The nanobody covers a helical surface of a viral sporulation initiation factor, where nonpolar and aromatic side chains lie among charged and polar ones. All structures and outcomes here come from calculation, and none has been tested by experiment.

Target: MEKRIREELFNLGILSNRKGYAYIVDIMSNLDSALAIDGEIKKVAEKYGKSKDSIGSAVRNAVKTANHSLEVWKNYDCLTIKGFLTTMYYRTREESANE

Starting nanobody: QVQLQESGGGLVQAGGSLRLSCAASGRTEGIGATGWFRQAPGKEREFVTAIGYTGSRTNYADSVKGRFTISRDNAKNTAYLQMNSLKPEDTAVYYCAGNPKLVSRREEEYNYWGQGTQVTVSS

Structure prediction before any mutation:
């Protein structure tokens, strides 16, 4: 699953040198359900010694600095971090189930 | 924590069309697949169609392929079933269902269910 998450981040143009990149990988690699996103953000915040708001801001910044002209962004709900992570969750799992 | 409500059912003549809606509320991020099932009088409930969260995965029962189209609007938390070229054999109560995983034909995989909407196709 982590490999699929990193591939999705590459296709989105999200830069690996952003703090939010590592946070997204950790959040998404440990999810068993999209309903667990808020809980996993809390766990990542504890892991890095940050507030939930700091994790959210870093993720938002990583998303904001990507090249949104790429076609893959048409598939994403980017209104909220939760919408973005939920979309990534199902995209990475739906593709896996096809195999 | 998810509520589903169907609408758009009714009486229609054979060859006609209807569009069903399935409105979701609550923790809608947990709806990884939305399915439609139907139950005719005296019959077991059967799979009709399903769509994944992203919209890229769809599945149709053979009996409805080419006539029915499922779609999903995540901004409105609503799935739609466009039913064209309706036949008397399509008469049933139509149920919207949701599951937190992926598209499946098996009704036991669906955790959330609407109350159903009647579709009646007269000859």
């Amino acid at each position: 699953m982590e490999k699929r998450i990193r591939e999705e981040l590459f296709n989105l143009g999200i830069l690996s040198n952003r703090k939010g990149y590592a946070y997204i990988v950790d959040i998404m690699s440990n999810l068993d359900s999209a309903l667990a996103i808020d809980g996993e953000i809390k766990k990542v915040a504890e892991k890095y010694g940050k507030s939930k708001d700091s994790i959210g801001s870093a993720v938002r910044n990583a998303v904001k600095t990507a090249n949104h002209s790429l076609e893959v962004w048409k598939n994403y709900d980017c209104l909220t971090i939760k919408g973005f992570l939920t979309t990534m969750y199902y995209r990475t799992r739906e593709e896996s189930a096809n195999e | 924590q998810v509520q589903l409500q169907e609408s758009g059912g009714g009486l229609v003549q054979a060859g006609g069309s209807l569009r069903l809606s399935c409105a979701a509320s609550g923790r809608t991020e947990g709806i990884g697949a939305t399915g439609w099932f139907r139950q005719a009088p005296g019959k077991e409930r059967e799979f009709v169609t399903a769509i994944g969260y992203t919209g890229s995965r769809t599945n149709y029962a053979d009996s409805v392929k080419g006539r029915f189209t499922i779609s999903r609007d995540n901004a409105k938390n609503t799935a739609y079933l466009q039913m064209n070229s309706l036949k008397p054999e399509d008469t049933a109560v139509y149920y919207c269902a949701g599951n937190p995983k992926l598209v499946s034909r098996r009704e036991e995989e669906y955790n959330y269910w609407g109350q159903g909407t009647q579709v009646t196709v007269s000859s």

Numbering runs sequentially along each chain rather than following an antibody scheme. The nanobody's CDR1 loop meets target Ala34, Leu35, Lys82, Thr86 and Tyr90. CDR2 follows the target helix from Thr86 to Asn98, and CDR3 reaches target Arg93 and Glu94. Each mutant is built on and compared with the template, the best design so far. Substitutions are always in the nanobody.

## Mutant 1

Gly52 to Ser and Tyr53 to Arg, both in CDR2, are predicted to diminish binding greatly. Ser52 gains a hydrogen bond to target Glu94, but Arg53 keeps only the Tyr90 and Glu94 contacts, giving up the ring's packing against target Thr86 and Thr87. Nanobody Leu102 also leaves target Arg93. The lost packing may outweigh the new bond.

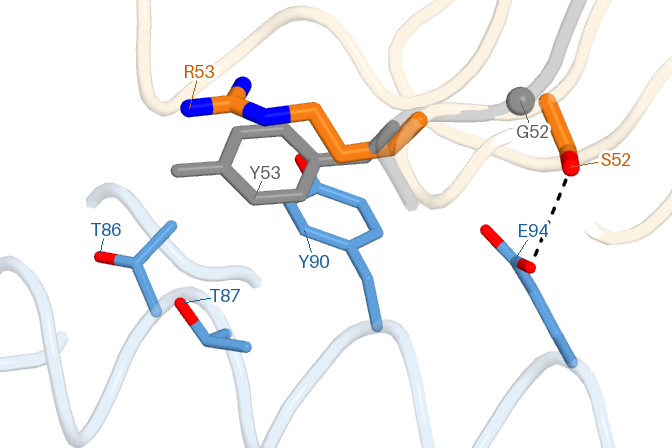
Gly52 to Ser and Tyr53 to Arg near target Thr86, Thr87, Tyr90 and Glu94, with old side chains gray, new ones orange and target residues blue. Throughout, dashed lines are the polar contacts of just the one model drawn; only those that persist from model to model count as bonds in the text.

## Mutant 2

With Arg27 to Tyr in CDR1 and Thr54 to Asn in CDR2, predicted affinity falls sharply. In the template, Arg27 rests against target Leu35 and hydrogen-bonds to its backbone. Thr54 nestles among target Tyr90, Arg91 and Glu94, bonding to Glu94 through both backbone and side chain. The mutant cannot be placed reliably, so its contacts are unknown.

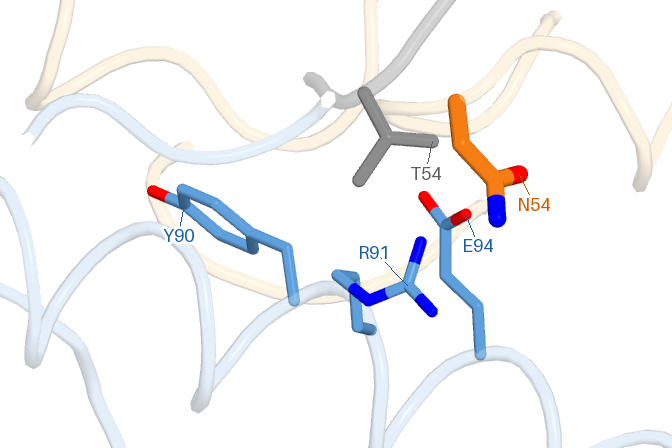
Thr54 to Asn beside target Tyr90, Arg91 and Glu94.

## Mutant 3

Arg57 to Tyr in CDR2 is predicted to boost binding. The arginine hydrogen-bonds to target Asn98 and the Glu94 backbone. Tyrosine lies against both residues without those bonds, and nanobody Ser56 loses its bond to Glu94 too. A fairly rigid ring may cover this stretch of helix better than a flexible chain, and exposed hydrogen bonds often add little because water competes for them. This mutant becomes the template.

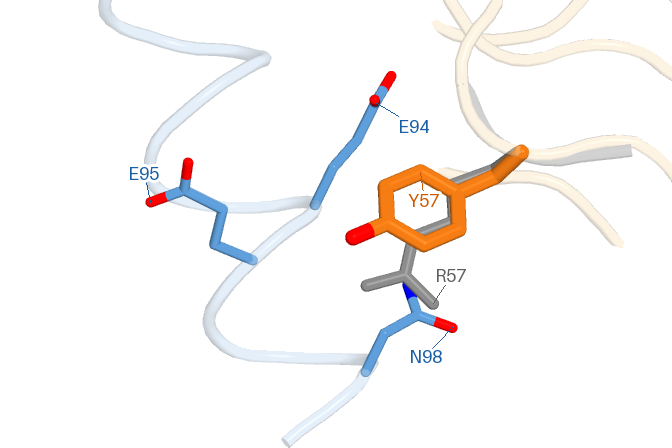
Arg57 to Tyr beside target Glu94, Glu95 and Asn98.

## Mutant 4

The calculation strongly disfavors Tyr53 to Arg combined with Val103 to Leu in CDR3. No dependable binding mode emerges. Val103 has no stable contact with the target, so suspicion falls on removing the ring from target Thr86, Thr87 and Tyr90, though this pair cannot prove it.

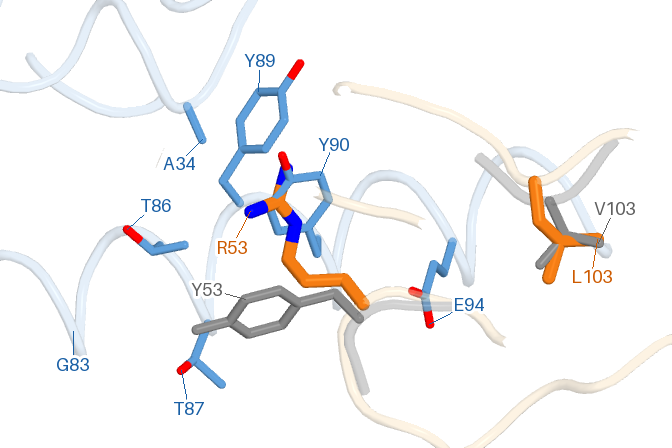
Tyr53 to Arg and Val103 to Leu, laid onto the template's pose, with target Thr86, Thr87, Tyr90 and Glu94.

## Mutant 5

Arg27 to Val with Thr54 to Ser is computed to be very unfavorable, and the docking becomes uncertain. Valine cannot make arginine's side-chain bond to the backbone of target Leu35. Serine keeps a hydroxyl but lacks threonine's methyl group for packing. Either loss could matter.

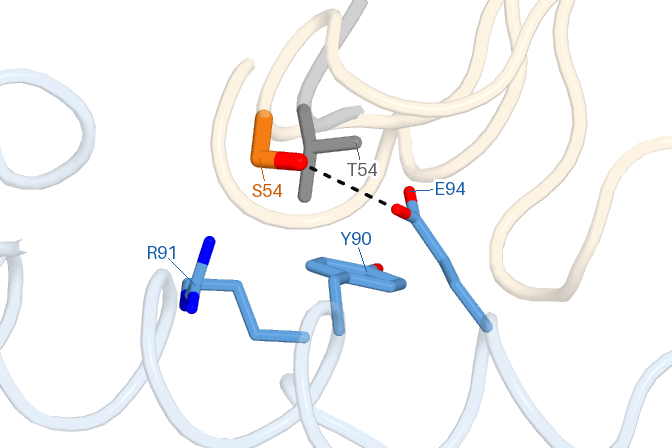
Thr54 to Ser beside target Tyr90, Arg91 and Glu94.

## Mutant 6

Tyr57 to Asn and Pro100 to Val, the latter in CDR3, make predicted affinity fall steeply. Asn57 hydrogen-bonds to target Asn98 but loses the ring's packing there and at Glu94. Pro100's backbone bond to target Tyr90 gives way to a glancing contact, perhaps because valine holds the loop less rigidly. Added packing between nanobody Glu29 and target Lys82 does not compensate.

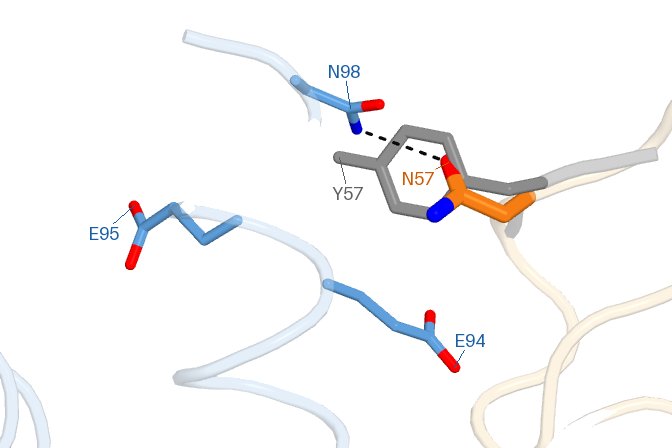
Tyr57 to Asn beside target Glu94, Glu95 and Asn98.

## Mutant 7

Thr54 to Arg together with Tyr57 to Val is heavily disfavored by the calculation. The model settles on no clear arrangement. Arginine may be too long for the threonine's niche and would bring positive charge near target Arg91, while valine offers less surface to target Glu94 and Asn98.

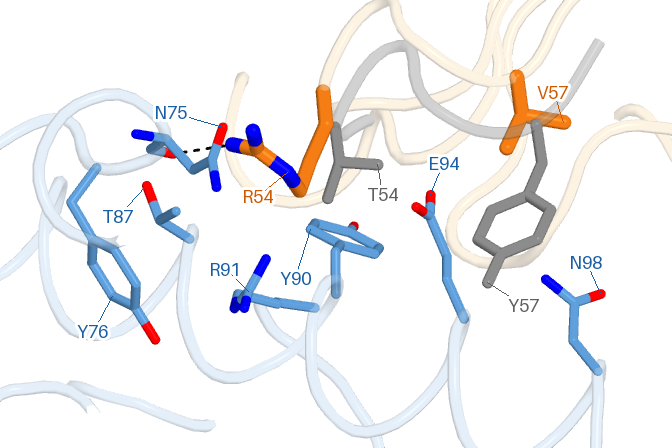
Thr54 to Arg and Tyr57 to Val near target Tyr90, Arg91, Glu94 and Asn98.

## Mutant 8

Gly32 to Ala in CDR1 is predicted to diminish binding markedly. Glycine's backbone hydrogen-bonds to target Tyr90. Alanine touches that residue but loses the bond, and nanobody Glu29 gains packing against target Lys82. Even a methyl group seems enough to disturb the backbone's close approach.

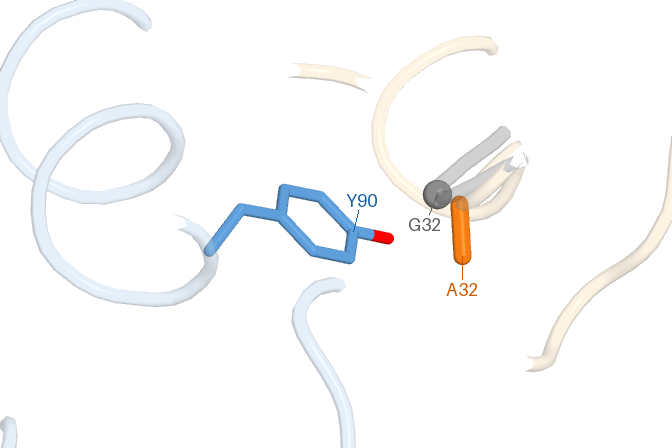
Gly32 to Ala beside target Tyr90.

## Mutant 9

For Ile31 to Leu in CDR1 with Ser56 to Asn in CDR2, predicted affinity rises. Residue 31 only grazes target Tyr90 before and after, and neither side chain at 56 holds a lasting target contact. The contacts do not explain the gain, and neither substitution can be credited alone. Both are carried forward in the new template.

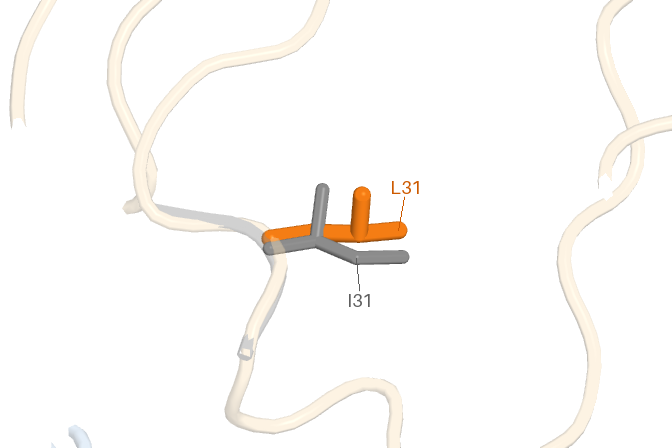
Ile31 to Leu, with no target residue close enough to be drawn.

## Mutant 10

Leu31 to Phe is computed to be unfavorable. The new ring still only brushes target Tyr90, but nanobody Gly32 and Pro100 lose their backbone bonds to that residue, while Pro100 gains contact with target Leu35. The extra bulk probably shifts the neighboring loops.

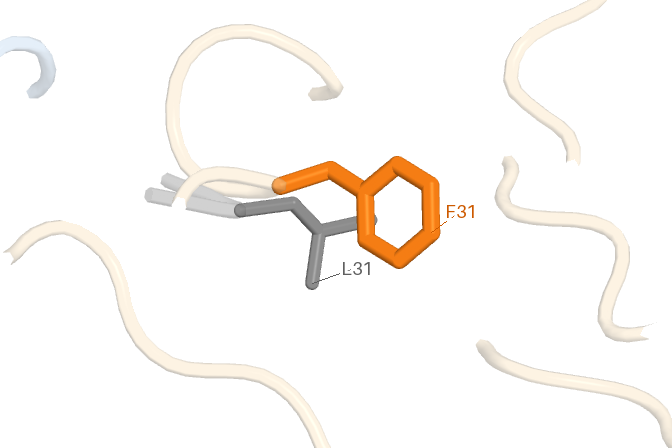
Leu31 to Phe, with no target residue near enough to appear.

## Mutant 11

The calculation disfavors Leu102 to Ile in CDR3. Leucine sits against target Glu94, whereas isoleucine only skims Glu94 and Ala97. The two are isomers, so branching closer to the backbone plausibly spoils the fit.

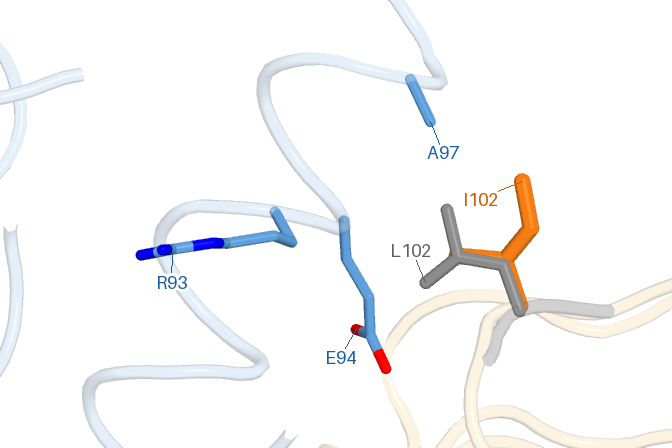
Leu102 to Ile near target Arg93, Glu94 and Ala97.

## Mutant 12

Predicted affinity falls a long way with Tyr53 to Met, and the complex has no trustworthy geometry. This isolates position 53. Methionine is hydrophobic but flexible, which suggests that target Thr86, Thr87 and Tyr90 suit a broad, flat ring, consistent with both Arg53 mutants.

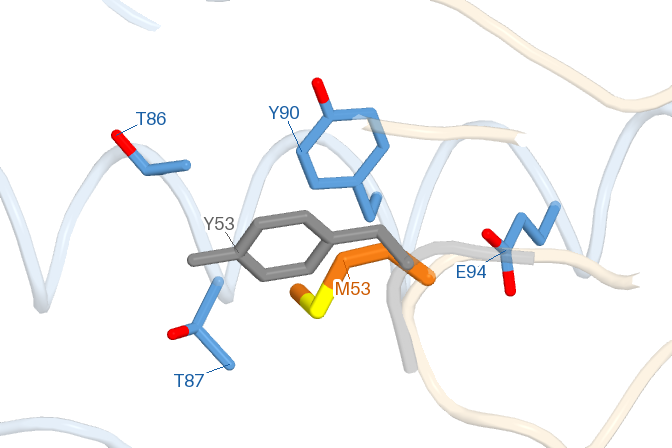
Tyr53 to Met beside target Thr86, Thr87, Tyr90 and Glu94.

## Mutant 13

Glu29 to Phe and Gly32 to Tyr, both in CDR1, are computed to be highly unfavorable. The nanobody's placement is unresolved. Glu29 normally contacts target Ala34, Leu35 and Thr86, bonds to Tyr90 through its backbone and forms a salt bridge with Lys82. Phenylalanine cannot supply that charge, and tyrosine probably crowds a spot where even alanine is disfavored.

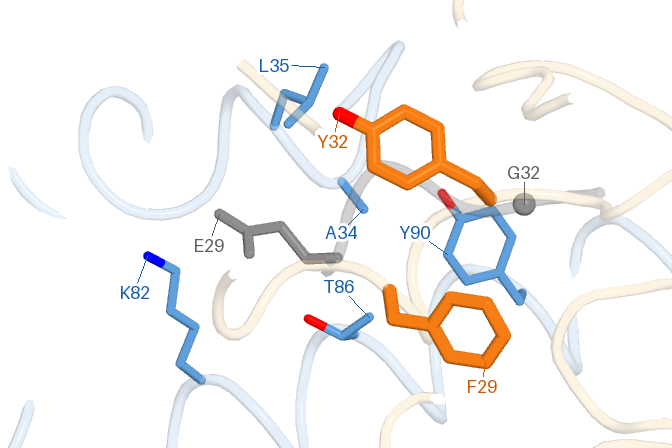
Glu29 to Phe and Gly32 to Tyr, laid onto the template's pose, with target Ala34, Leu35, Lys82, Thr86 and Tyr90.

## Mutant 14

Gly52 to Arg is predicted to diminish binding severely, leaving the orientation in doubt. Glycine lies just within reach of target Glu94, which might seem to invite a positive partner. More likely there is too little room for one.

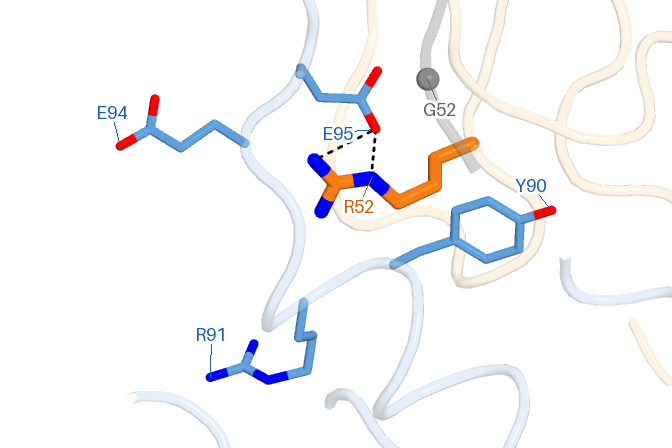
Gly52 to Arg near target Tyr90, Arg91, Glu94 and Glu95.

## Mutant 15

Thr54 to Leu is strongly disfavored by the calculation, which finds no convincing complex. Leucine is larger and has no hydroxyl for target Glu94, so both shape and hydrogen bonding may suffer.

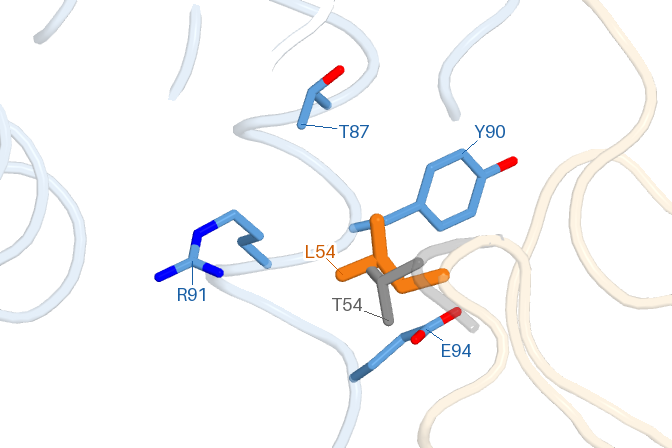
Thr54 to Leu among target Thr87, Tyr90, Arg91 and Glu94.

## Mutant 16

With Thr54 to Asp and Tyr57 to Ser, predicted affinity falls drastically and no reliable interface is modelled. Aspartate would put negative charge beside target Glu94, and serine removes the ring that covers Glu94 and Asn98. Their effects cannot be separated.

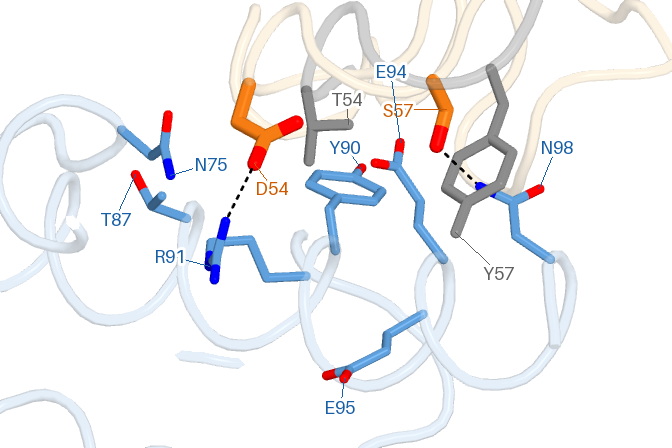
Thr54 to Asp and Tyr57 to Ser near target Tyr90, Arg91, Glu94 and Asn98.

## Mutant 17

Gly52 to Tyr paired with Pro100 to Leu is computed to be very unfavorable. The binding mode is again indeterminate. Tyrosine may crowd target Glu94, and replacing proline may loosen the backbone that bonds to target Tyr90.

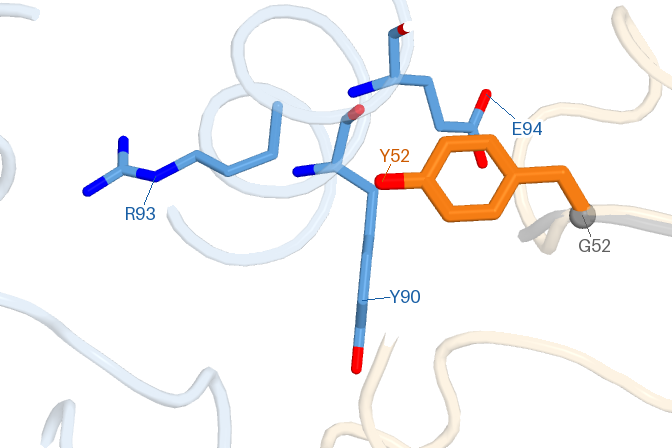
Gly52 to Tyr, laid onto the template's pose, with target Tyr90, Arg93 and Glu94.

## Mutant 18

Thr54 to Tyr is predicted to diminish binding greatly, with no well-defined docking. Tyrosine has a hydroxyl, but at the far end of a large ring. Every replacement tried here suggests that the niche among target Tyr90, Arg91 and Glu94 fits threonine's particular size and shape.

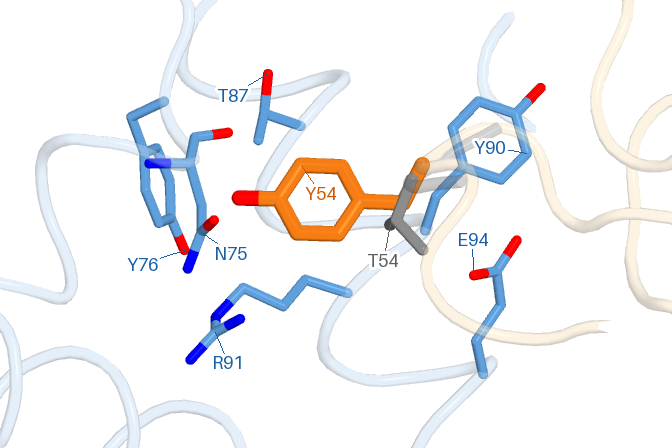
Thr54 to Tyr among target Thr87, Tyr90, Arg91 and Glu94.

## Mutant 19

Leu31 to Met with Tyr57 to Phe brings a large fall in predicted affinity. Phe57 still covers target Glu94 and Asn98, and Met31 remains at the fringe of target Tyr90. However, Tyr90 loses its packing with nanobody Thr54 and its bond to the Pro100 backbone. A loop shift from residue 31, the missing hydroxyl at 57, or both could be responsible.

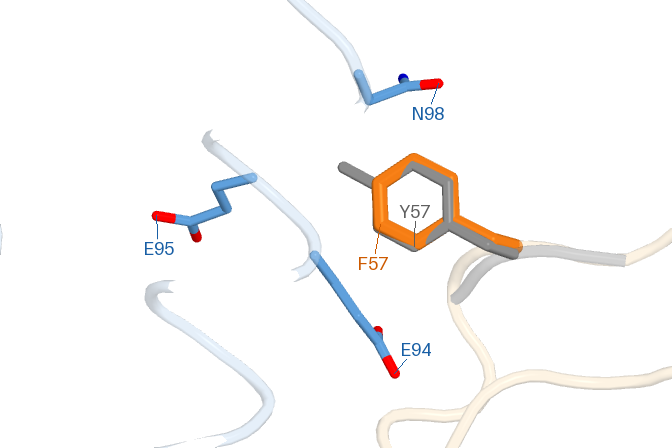
Tyr57 to Phe beside target Glu94, Glu95 and Asn98.

## What this target wants

The best design overall is mutant 9, carrying Ile31 to Leu, Ser56 to Asn and Arg57 to Tyr. Its interface is modelled with confidence, and its predicted binding is far better than the starting nanobody's.

Final nanobody: QVQLQESGGGLVQAGGSLRLSCAASGRTEGLGATGWFRQAPGKEREFVTAIGYTGNYTNYADSVKGRFTISRDNAKNTAYLQMNSLKPEDTAVYYCAGNPKLVSRREEEYNYWGQGTQVTVSS

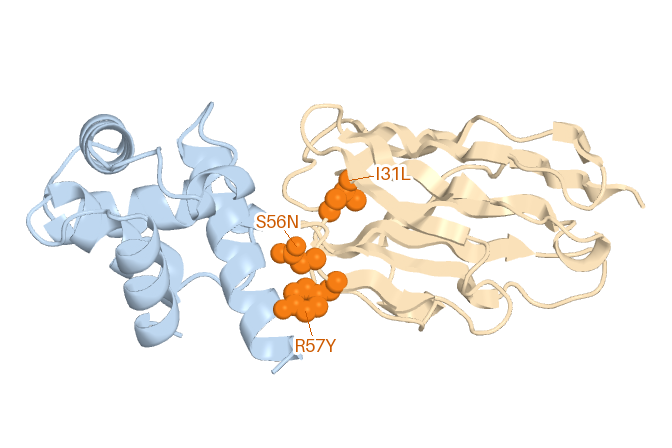
The whole final complex, with the target pale blue, the nanobody pale orange and side chains that differ from the start as orange spheres.

The predictions favor a binder organized around target Tyr90 and Glu94. Tyr90 takes backbone hydrogen bonds from nanobody Glu29, Gly32 and Pro100, and packing from Tyr53 and Thr54. Glu94 meets nanobody Tyr53, Thr54, Tyr57 and Leu102.

On the nanobody, the calculations prefer tyrosine rings at 53 and 57, threonine's compact shape and hydroxyl at 54, leucine at 102, and glycine at 32 and 52. They also support keeping Arg27 against target Leu35, Glu29 paired with target Lys82, and proline at 100, although these are only changed in pairs. Leu31 and Asn56 are favored together, for reasons the contacts leave open.

The changes to avoid, by these predictions, are adding bulk at the glycines or residue 31, replacing Thr54, and giving up ring packing for a new hydrogen bond or charge.